Biochemist: The target is the toxin HigB-1 from Pseudomonadota: MAIQSFSCPDTEELFTTGKNARFANIRDVAIRKLTQLDAAPTVVFMKMPPGNDLKFYDGAWHVRIKQQWRLIFKWGDAGPYDVRIDDPH

The starting nanobody, numbered sequentially like the target, is: QVQLQESGGGLVQPGGSLRLSCAASGRTLDDYVVSWFRQAPGKEREFVAVAVFSVPVPFYADSVQGRFTVSRDDAKNTVYLQMNSLKPEDTAVYYCAIIPLTAVDLDLMYWGQGTQVTVSS

Predicted starting complex, target first:
């Protein structure tokens, strides 16, 4: 189901334009994970590949992108929302 | 209980094609995420493709994008992996795996036995 909203302007820029300075070092992997999330019919779809390390904590779903970077989102009736990429440092 | 049977593997020349099948019994695949994985000798198992019966657009690994296509036959309760433009690096055991769309335990996956694909001149 399509991404309904972003809670991070940089993440929205990366997804819509394919580029963002903050995420340059993780760009290709981050775009792949965002593309997967945009297509996901349920959150269980994000269980694959296993390296996504899908977990729920602090009121949101977390998917591993690379190193410390995470794709963070909530899941509602219309699909994923409040989507952001973050480094929890 | 659901049981999965892969078939369609074999030996093929580079540039050739194969179609793998994942037939399910015991449960209809309507309510599952169906995935294809592969494992080459000496490598970790890697994701190839994922599909859901309710979603028209499958998702593929970059290494196979544009060459592999997932399809299904509801009447046969079967998911297919059409593999075109095969390369030697596609040589692996191919597995289908399923997880319920509404799974509470995200660690539960059901795997087939695998089918060998060998791409060699």

Structural biologist: All the structures and binding effects here are computed, not measured.

Biochemist: Does V to L at position 33 make the binder a weaker or stronger partner?

Structural biologist: Stronger, the prediction says. In CDR1, valine rests against the target's F45. Leucine keeps that contact and also reaches the target's M48, so its extra length probably covers more of this hydrophobic patch. This design becomes the parent sequence.

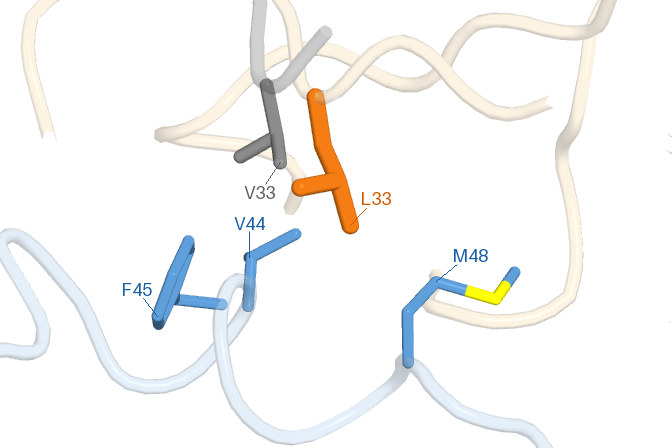
V to L at position 33 near target V44, F45 and M48, with the old side chain gray, the new one orange and target residues blue. These views use one predicted model apiece and draw its polar contacts as dashes; the text follows the consensus of the predictions, so the two can differ.

Biochemist: Does V to G at position 55 reduce binding?

Structural biologist: No, predicted binding holds. This CDR2 residue gives up its contact with target P41, and binder L106 leaves target V44, L54 and W61. New contacts, from binder V50 to target F45 and binder D62 to target R32, may compensate. The parent sequence stays.

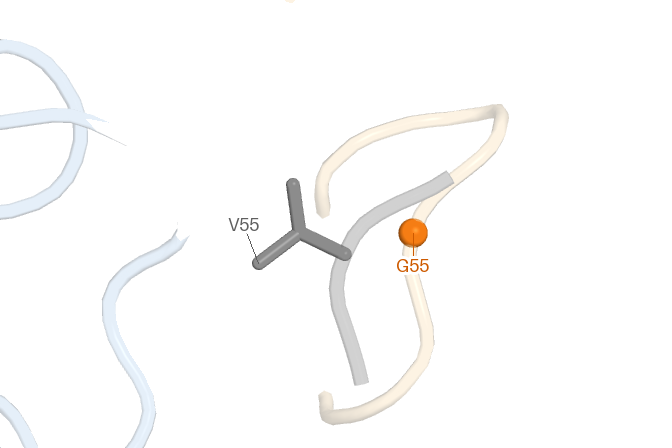
V to G at position 55, with the old binder laid onto the new pose.

Biochemist: Should A to I at position 103 go into affinity maturation?

Structural biologist: Yes, it is predicted to boost binding, and it carries forward. The CDR3 alanine only grazes target V44, whereas isoleucine reaches target W61, whose broad ring suits a hydrophobic partner. Binder V50 also gains target F45, and binder V57 gains A39 and P41. Together these seem to outweigh the loss of binder L101's backbone hydrogen bond to target T42 and binder L106's contacts with V44 and L54.

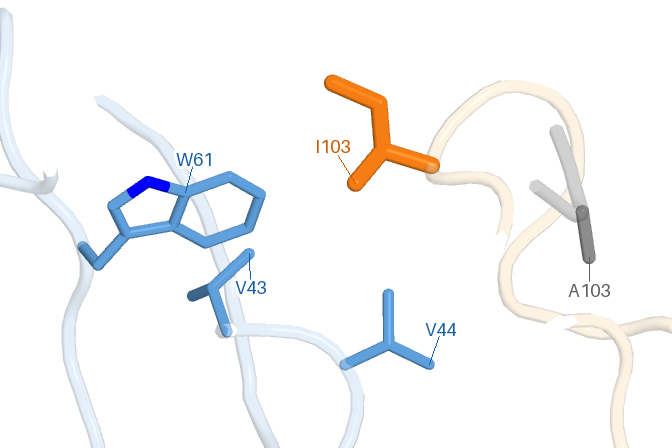
A to I at position 103 near target V43, V44 and W61, with the old binder laid onto the new pose.

Biochemist: Will M to K at position 109 let the binder engage more strongly?

Structural biologist: No, far less strongly in the model, so methionine stays. It lies in CDR3 against target M48, which lysine hardly reaches, and binder V57 loses target P41 too. A charged tip is probably a poor match for that nonpolar neighbour, especially with the target's positive K47 nearby.

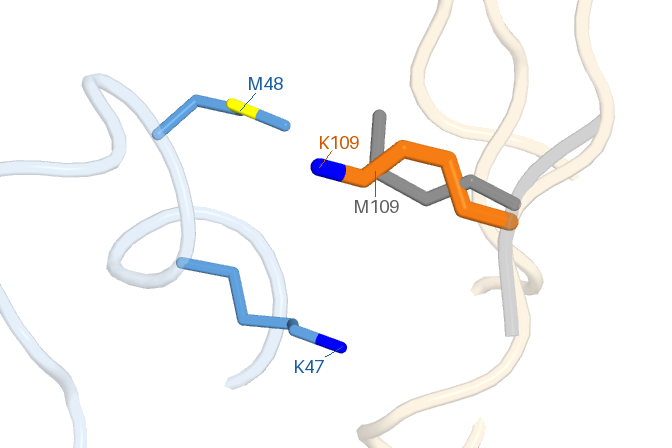
M to K at position 109, with target K47 and M48.

Biochemist: Does D to L at position 107 loosen the binder's hold?

Structural biologist: Yes, the predicted hold is much reduced, and the edit is dropped. This CDR3 aspartate forms a salt bridge with target K47 in the starting design, though it only brushes K47 in the parent sequence. Leucine makes no lasting contact. So slight a contact hardly explains the loss, but a negative charge may help even at a distance.

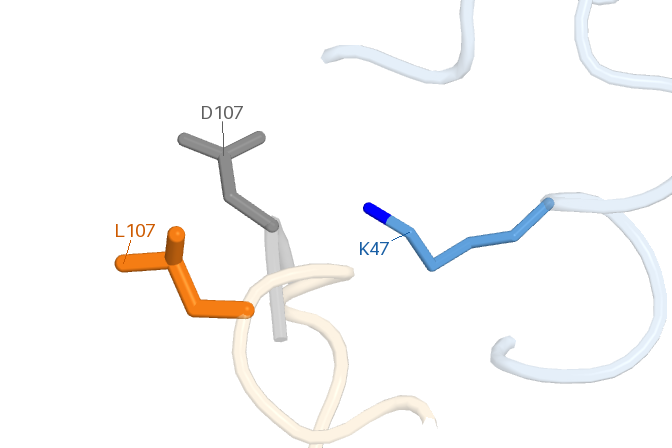
D to L at position 107, with target K47.

Biochemist: And is D to K at position 107 a weaker or stronger variant?

Structural biologist: Weaker, by prediction, so aspartate remains. Lysine finds no stable partner. Binder L106 gains target M48, but binder V57, I99 and I103 lose target P41, M48 and W61, respectively. Lysine costs less than leucine, so repulsion from K47 cannot be the whole story. Both edits remove the aspartate, which may support the loop's shape as well as supply charge.

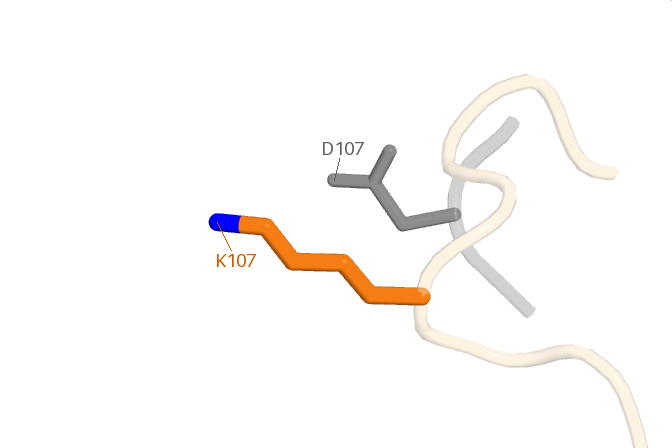
D to K at position 107, with the old binder laid onto the new pose.

Biochemist: Do S to G at position 35 and L to I at position 106 together reduce binding?

Structural biologist: Yes, predicted binding falls sharply, and neither is kept. Position 35 in CDR1 skims target M48 either way. In CDR3, isoleucine still lies against target K47 but lacks the backbone hydrogen bond leucine makes to it. Binder F47 loses target M48 and binder I103 loses W61, while binder F59 gains R32. Branching near the backbone may disturb CDR3, or glycine may loosen the fold; the pair cannot tell us which.

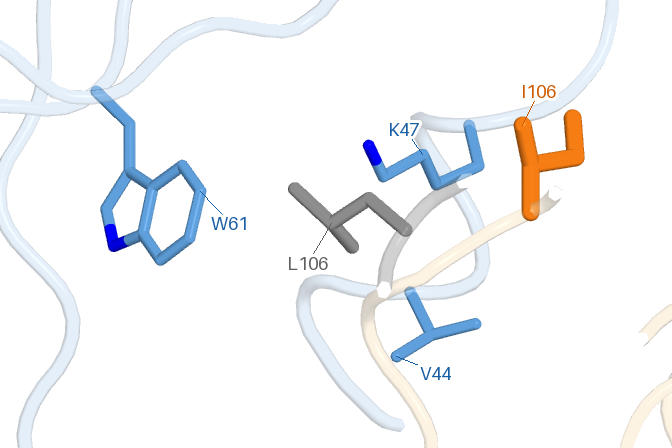
L to I at position 106, with target V44, K47 and W61.

Biochemist: Should D to G at position 31 and V to I at position 57 go into affinity maturation?

Structural biologist: No, together they are expected to undermine binding. Position 31 in CDR1 has no steady contact before or after, and position 57 in CDR2 meets target A39 and P41 with either side chain. Binder L106 loses its backbone hydrogen bond to target K47, which may contribute, but neither edit can be singled out.

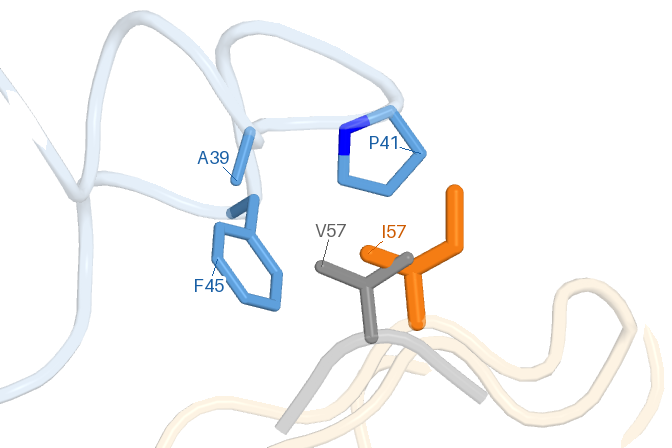
V to I at position 57, with target A39, P41 and F45.

Biochemist: Will F to W at position 59 let the binder engage more strongly?

Structural biologist: Yes, more strongly in the model, and it joins the parent sequence. This CDR2 phenylalanine contacts target Q36, F45 and P49. Tryptophan gives up P49, keeps Q36 and F45, and adds R32 and T35 on the target's helix. Its wider ring plausibly suits a surface that combines an aromatic residue with the nonpolar stems of polar side chains.

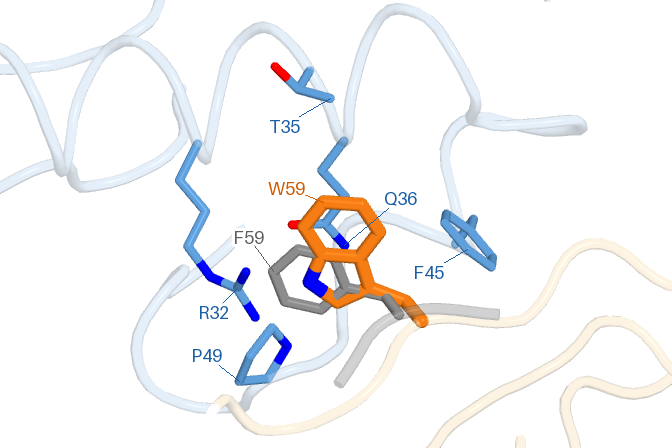
F to W at position 59, with target R32, T35, Q36, F45 and P49.

Biochemist: Do L to I at position 33 and L to K at position 101 loosen the hold?

Structural biologist: Yes, the predicted hold is far weaker, and both are dropped. In the parent sequence, binder L33 sits against target V44 and F45, and L101 in CDR3 lightly touches target T42 and V44. The variant has no reliably placed complex, so its contacts cannot be read. Altered branching at 33 or a charge beside target V44 could be responsible.

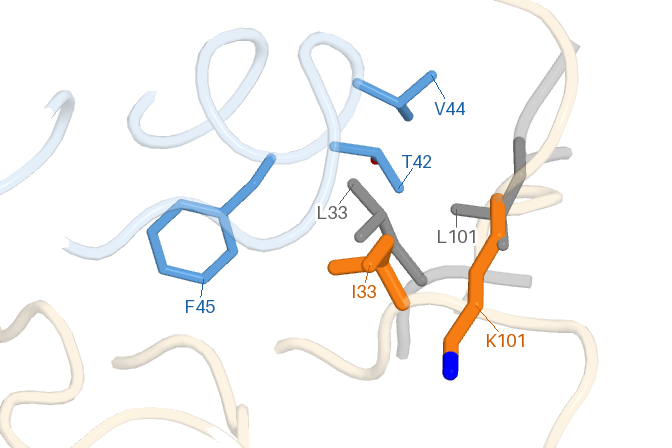
L to I at position 33 and L to K at position 101, with target T42, V44 and F45.

Biochemist: Does L to Y at position 108 give a weaker or stronger partner?

Structural biologist: A weaker one, according to the prediction, so leucine stays. Neither residue makes steady contact with the target, but its CDR3 neighbours change. Binder I99 loses target M48, and binder I103 and L106 lose target W61, which binder V104 picks up. The bulky ring probably acts indirectly by rearranging the loop.

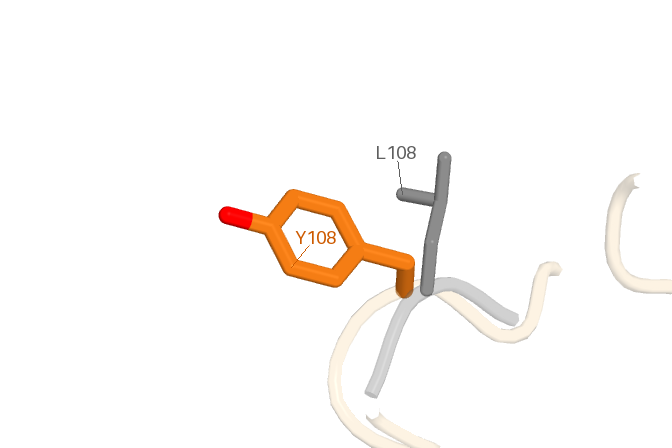
L to Y at position 108 of the binder.

Biochemist: Does V to T at position 57 reduce binding?

Structural biologist: No, computed binding is about level, and the parent sequence keeps valine. Valine nestles against target A39 and P41, while the similarly shaped but more polar threonine only grazes A39 and F45. Close hydrophobic contact here seems dispensable.

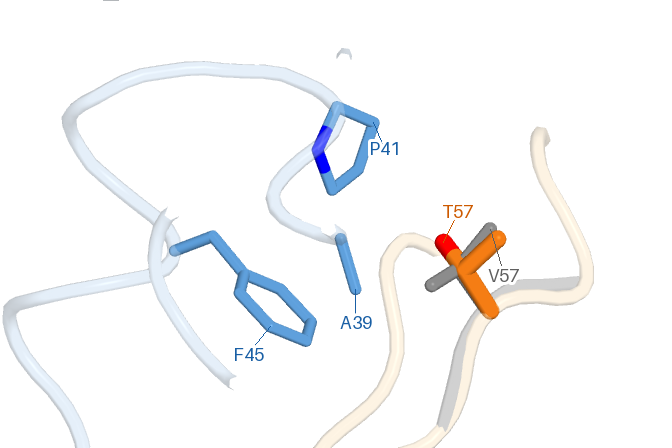
V to T at position 57, with target A39, P41 and F45.

Biochemist: Should F to L at position 53 and P to S at position 58 go into affinity maturation?

Structural biologist: Yes, the pair is predicted to improve binding, and both carry forward. Neither CDR2 position changes its own contacts: 53 has no steady partner, and 58 just brushes target F45. However, binder V52 and V57 now settle against F45, with V57 leaving target A39. The loop may fit around that ring better, though the credit cannot be divided between the edits.

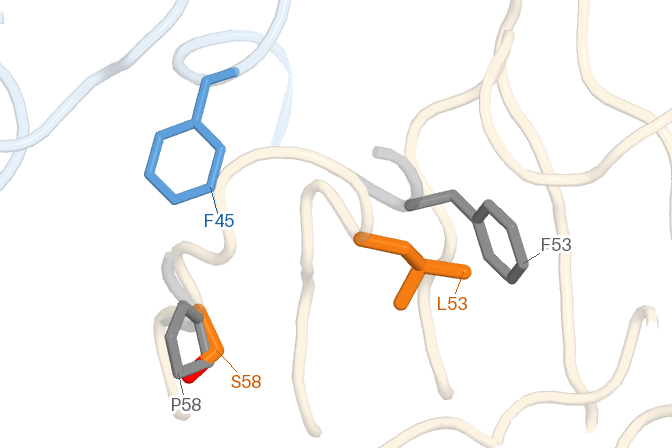
F to L at position 53 and P to S at position 58, with target F45.

Biochemist: Will I to V at position 99 let the binder engage more strongly?

Structural biologist: No, about as strongly in the model, so isoleucine stays. It rests on target M48 from CDR3, while the shorter valine makes only glancing contact with V44 and M48. The position seems to tolerate a slightly smaller hydrophobic residue.

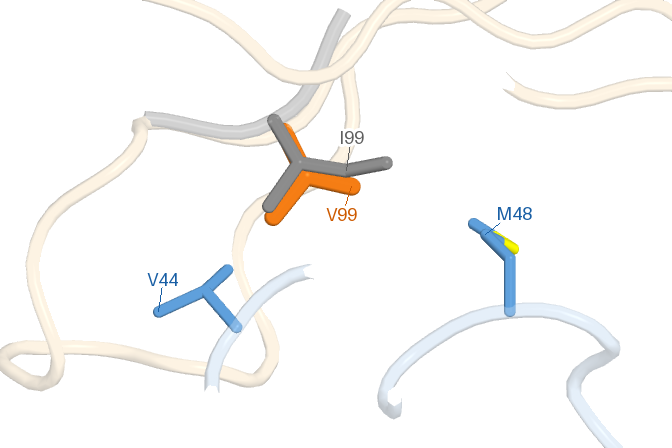
I to V at position 99, with target V44 and M48.

Biochemist: Does V to I at position 50 loosen the hold?

Structural biologist: Yes, the predicted hold is reduced, and valine remains. Both residues contact target F45 and M48 from CDR2. With isoleucine, binder L33 loses F45, although binder M109 gains target K47. The added methyl group may crowd a spot that is already well filled.

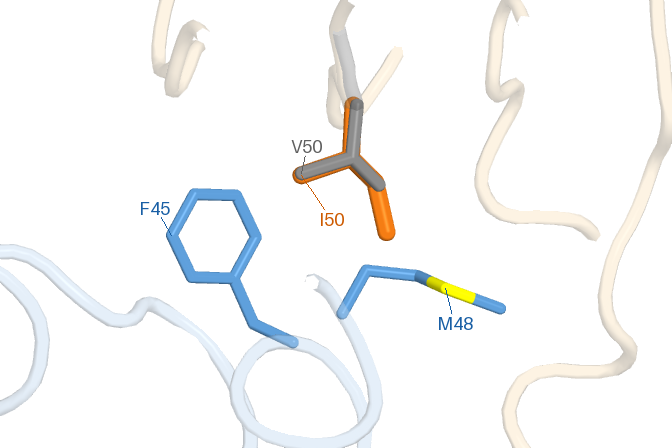
V to I at position 50, with target F45 and M48.

Biochemist: Is P to D at position 56 a weaker or stronger variant?

Structural biologist: Neither, in the prediction, and it is not adopted. This CDR2 position has no lasting target contact with either residue, which probably explains why it accepts a charge. Binder L101 gains target V44 without evident benefit.

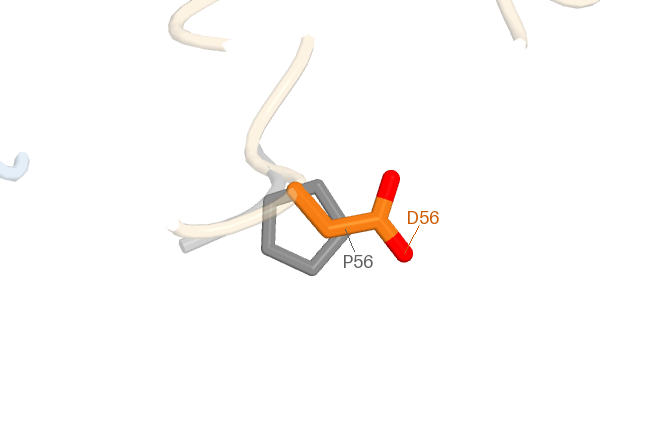
P to D at position 56 of the binder.

Biochemist: Does W to N at position 59 reduce binding?

Structural biologist: Yes, predicted binding drops steeply, so tryptophan stays. Asparagine keeps target F45 but loses R32, T35 and Q36, and a new contact between binder L106 and target L54 does not make up for it. Taken with the phenylalanine result, this suggests the site rewards a broad aromatic surface.

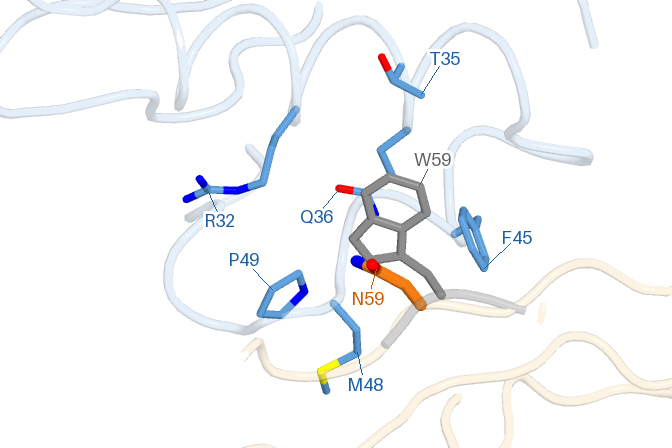
W to N at position 59, with target R32, T35, Q36, F45, M48 and P49.

Biochemist: Should P to G at position 100 go into affinity maturation?

Structural biologist: No, it is expected to weaken binding. Both residues merely skim target V44, so the contacts do not explain it. Proline restricts the backbone and glycine frees it, so CDR3 may become more costly to hold in its bound shape.

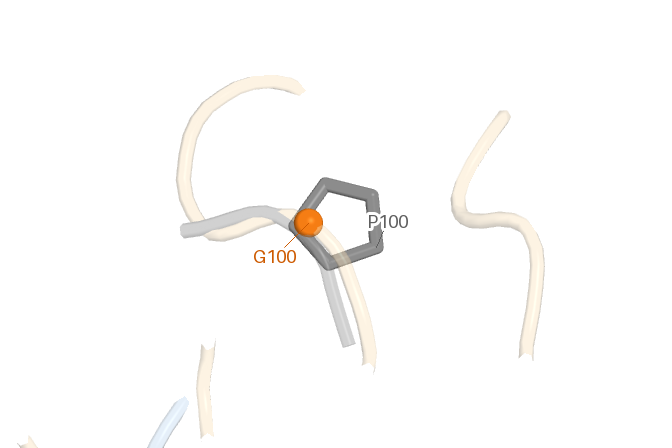
P to G at position 100 of the binder.

Biochemist: Which design is best overall?

Structural biologist: The one with V to L at position 33, F to L at position 53, P to S at position 58, F to W at position 59 and A to I at position 103. It is predicted to bind far better than the start, with a confidently modelled interface.

Its sequence is: QVQLQESGGGLVQPGGSLRLSCAASGRTLDDYLVSWFRQAPGKEREFVAVAVLSVPVSWYADSVQGRFTVSRDDAKNTVYLQMNSLKPEDTAVYYCAIIPLTIVDLDLMYWGQGTQVTVSS

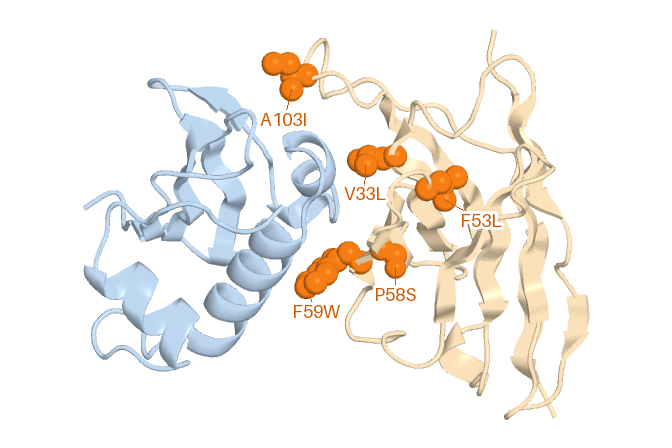
The final complex, with the target pale blue, the binder pale orange and the side chains that differ from the start as orange spheres.

Biochemist: What does this target want from a binder?

Structural biologist: The predictions favor well-fitted hydrophobic cover over target F45 and M48. Binder L33, V50, V52 and V57 surround F45, while V50, I99, M109 and the framework's F37 and F47 meet M48. Those two phenylalanines also cover target P50. On one flank, the predictions favor a large aromatic at binder position 59 against target R32, T35 and Q36, alongside a backbone hydrogen bond from binder Y60 and a salt bridge from binder D62, both to R32. On the other, they favor aliphatic residues at binder positions 103 and 106 against target W61.

In the binder's CDR3, they also favor keeping P100, D107 and L108, despite little direct contact. They disfavor lysine at 109, a small polar residue at 59 and extra bulk at 50 or 108. Binder positions 55, 56, 57 and 99 look more forgiving, at least for glycine, aspartate, threonine and valine, respectively.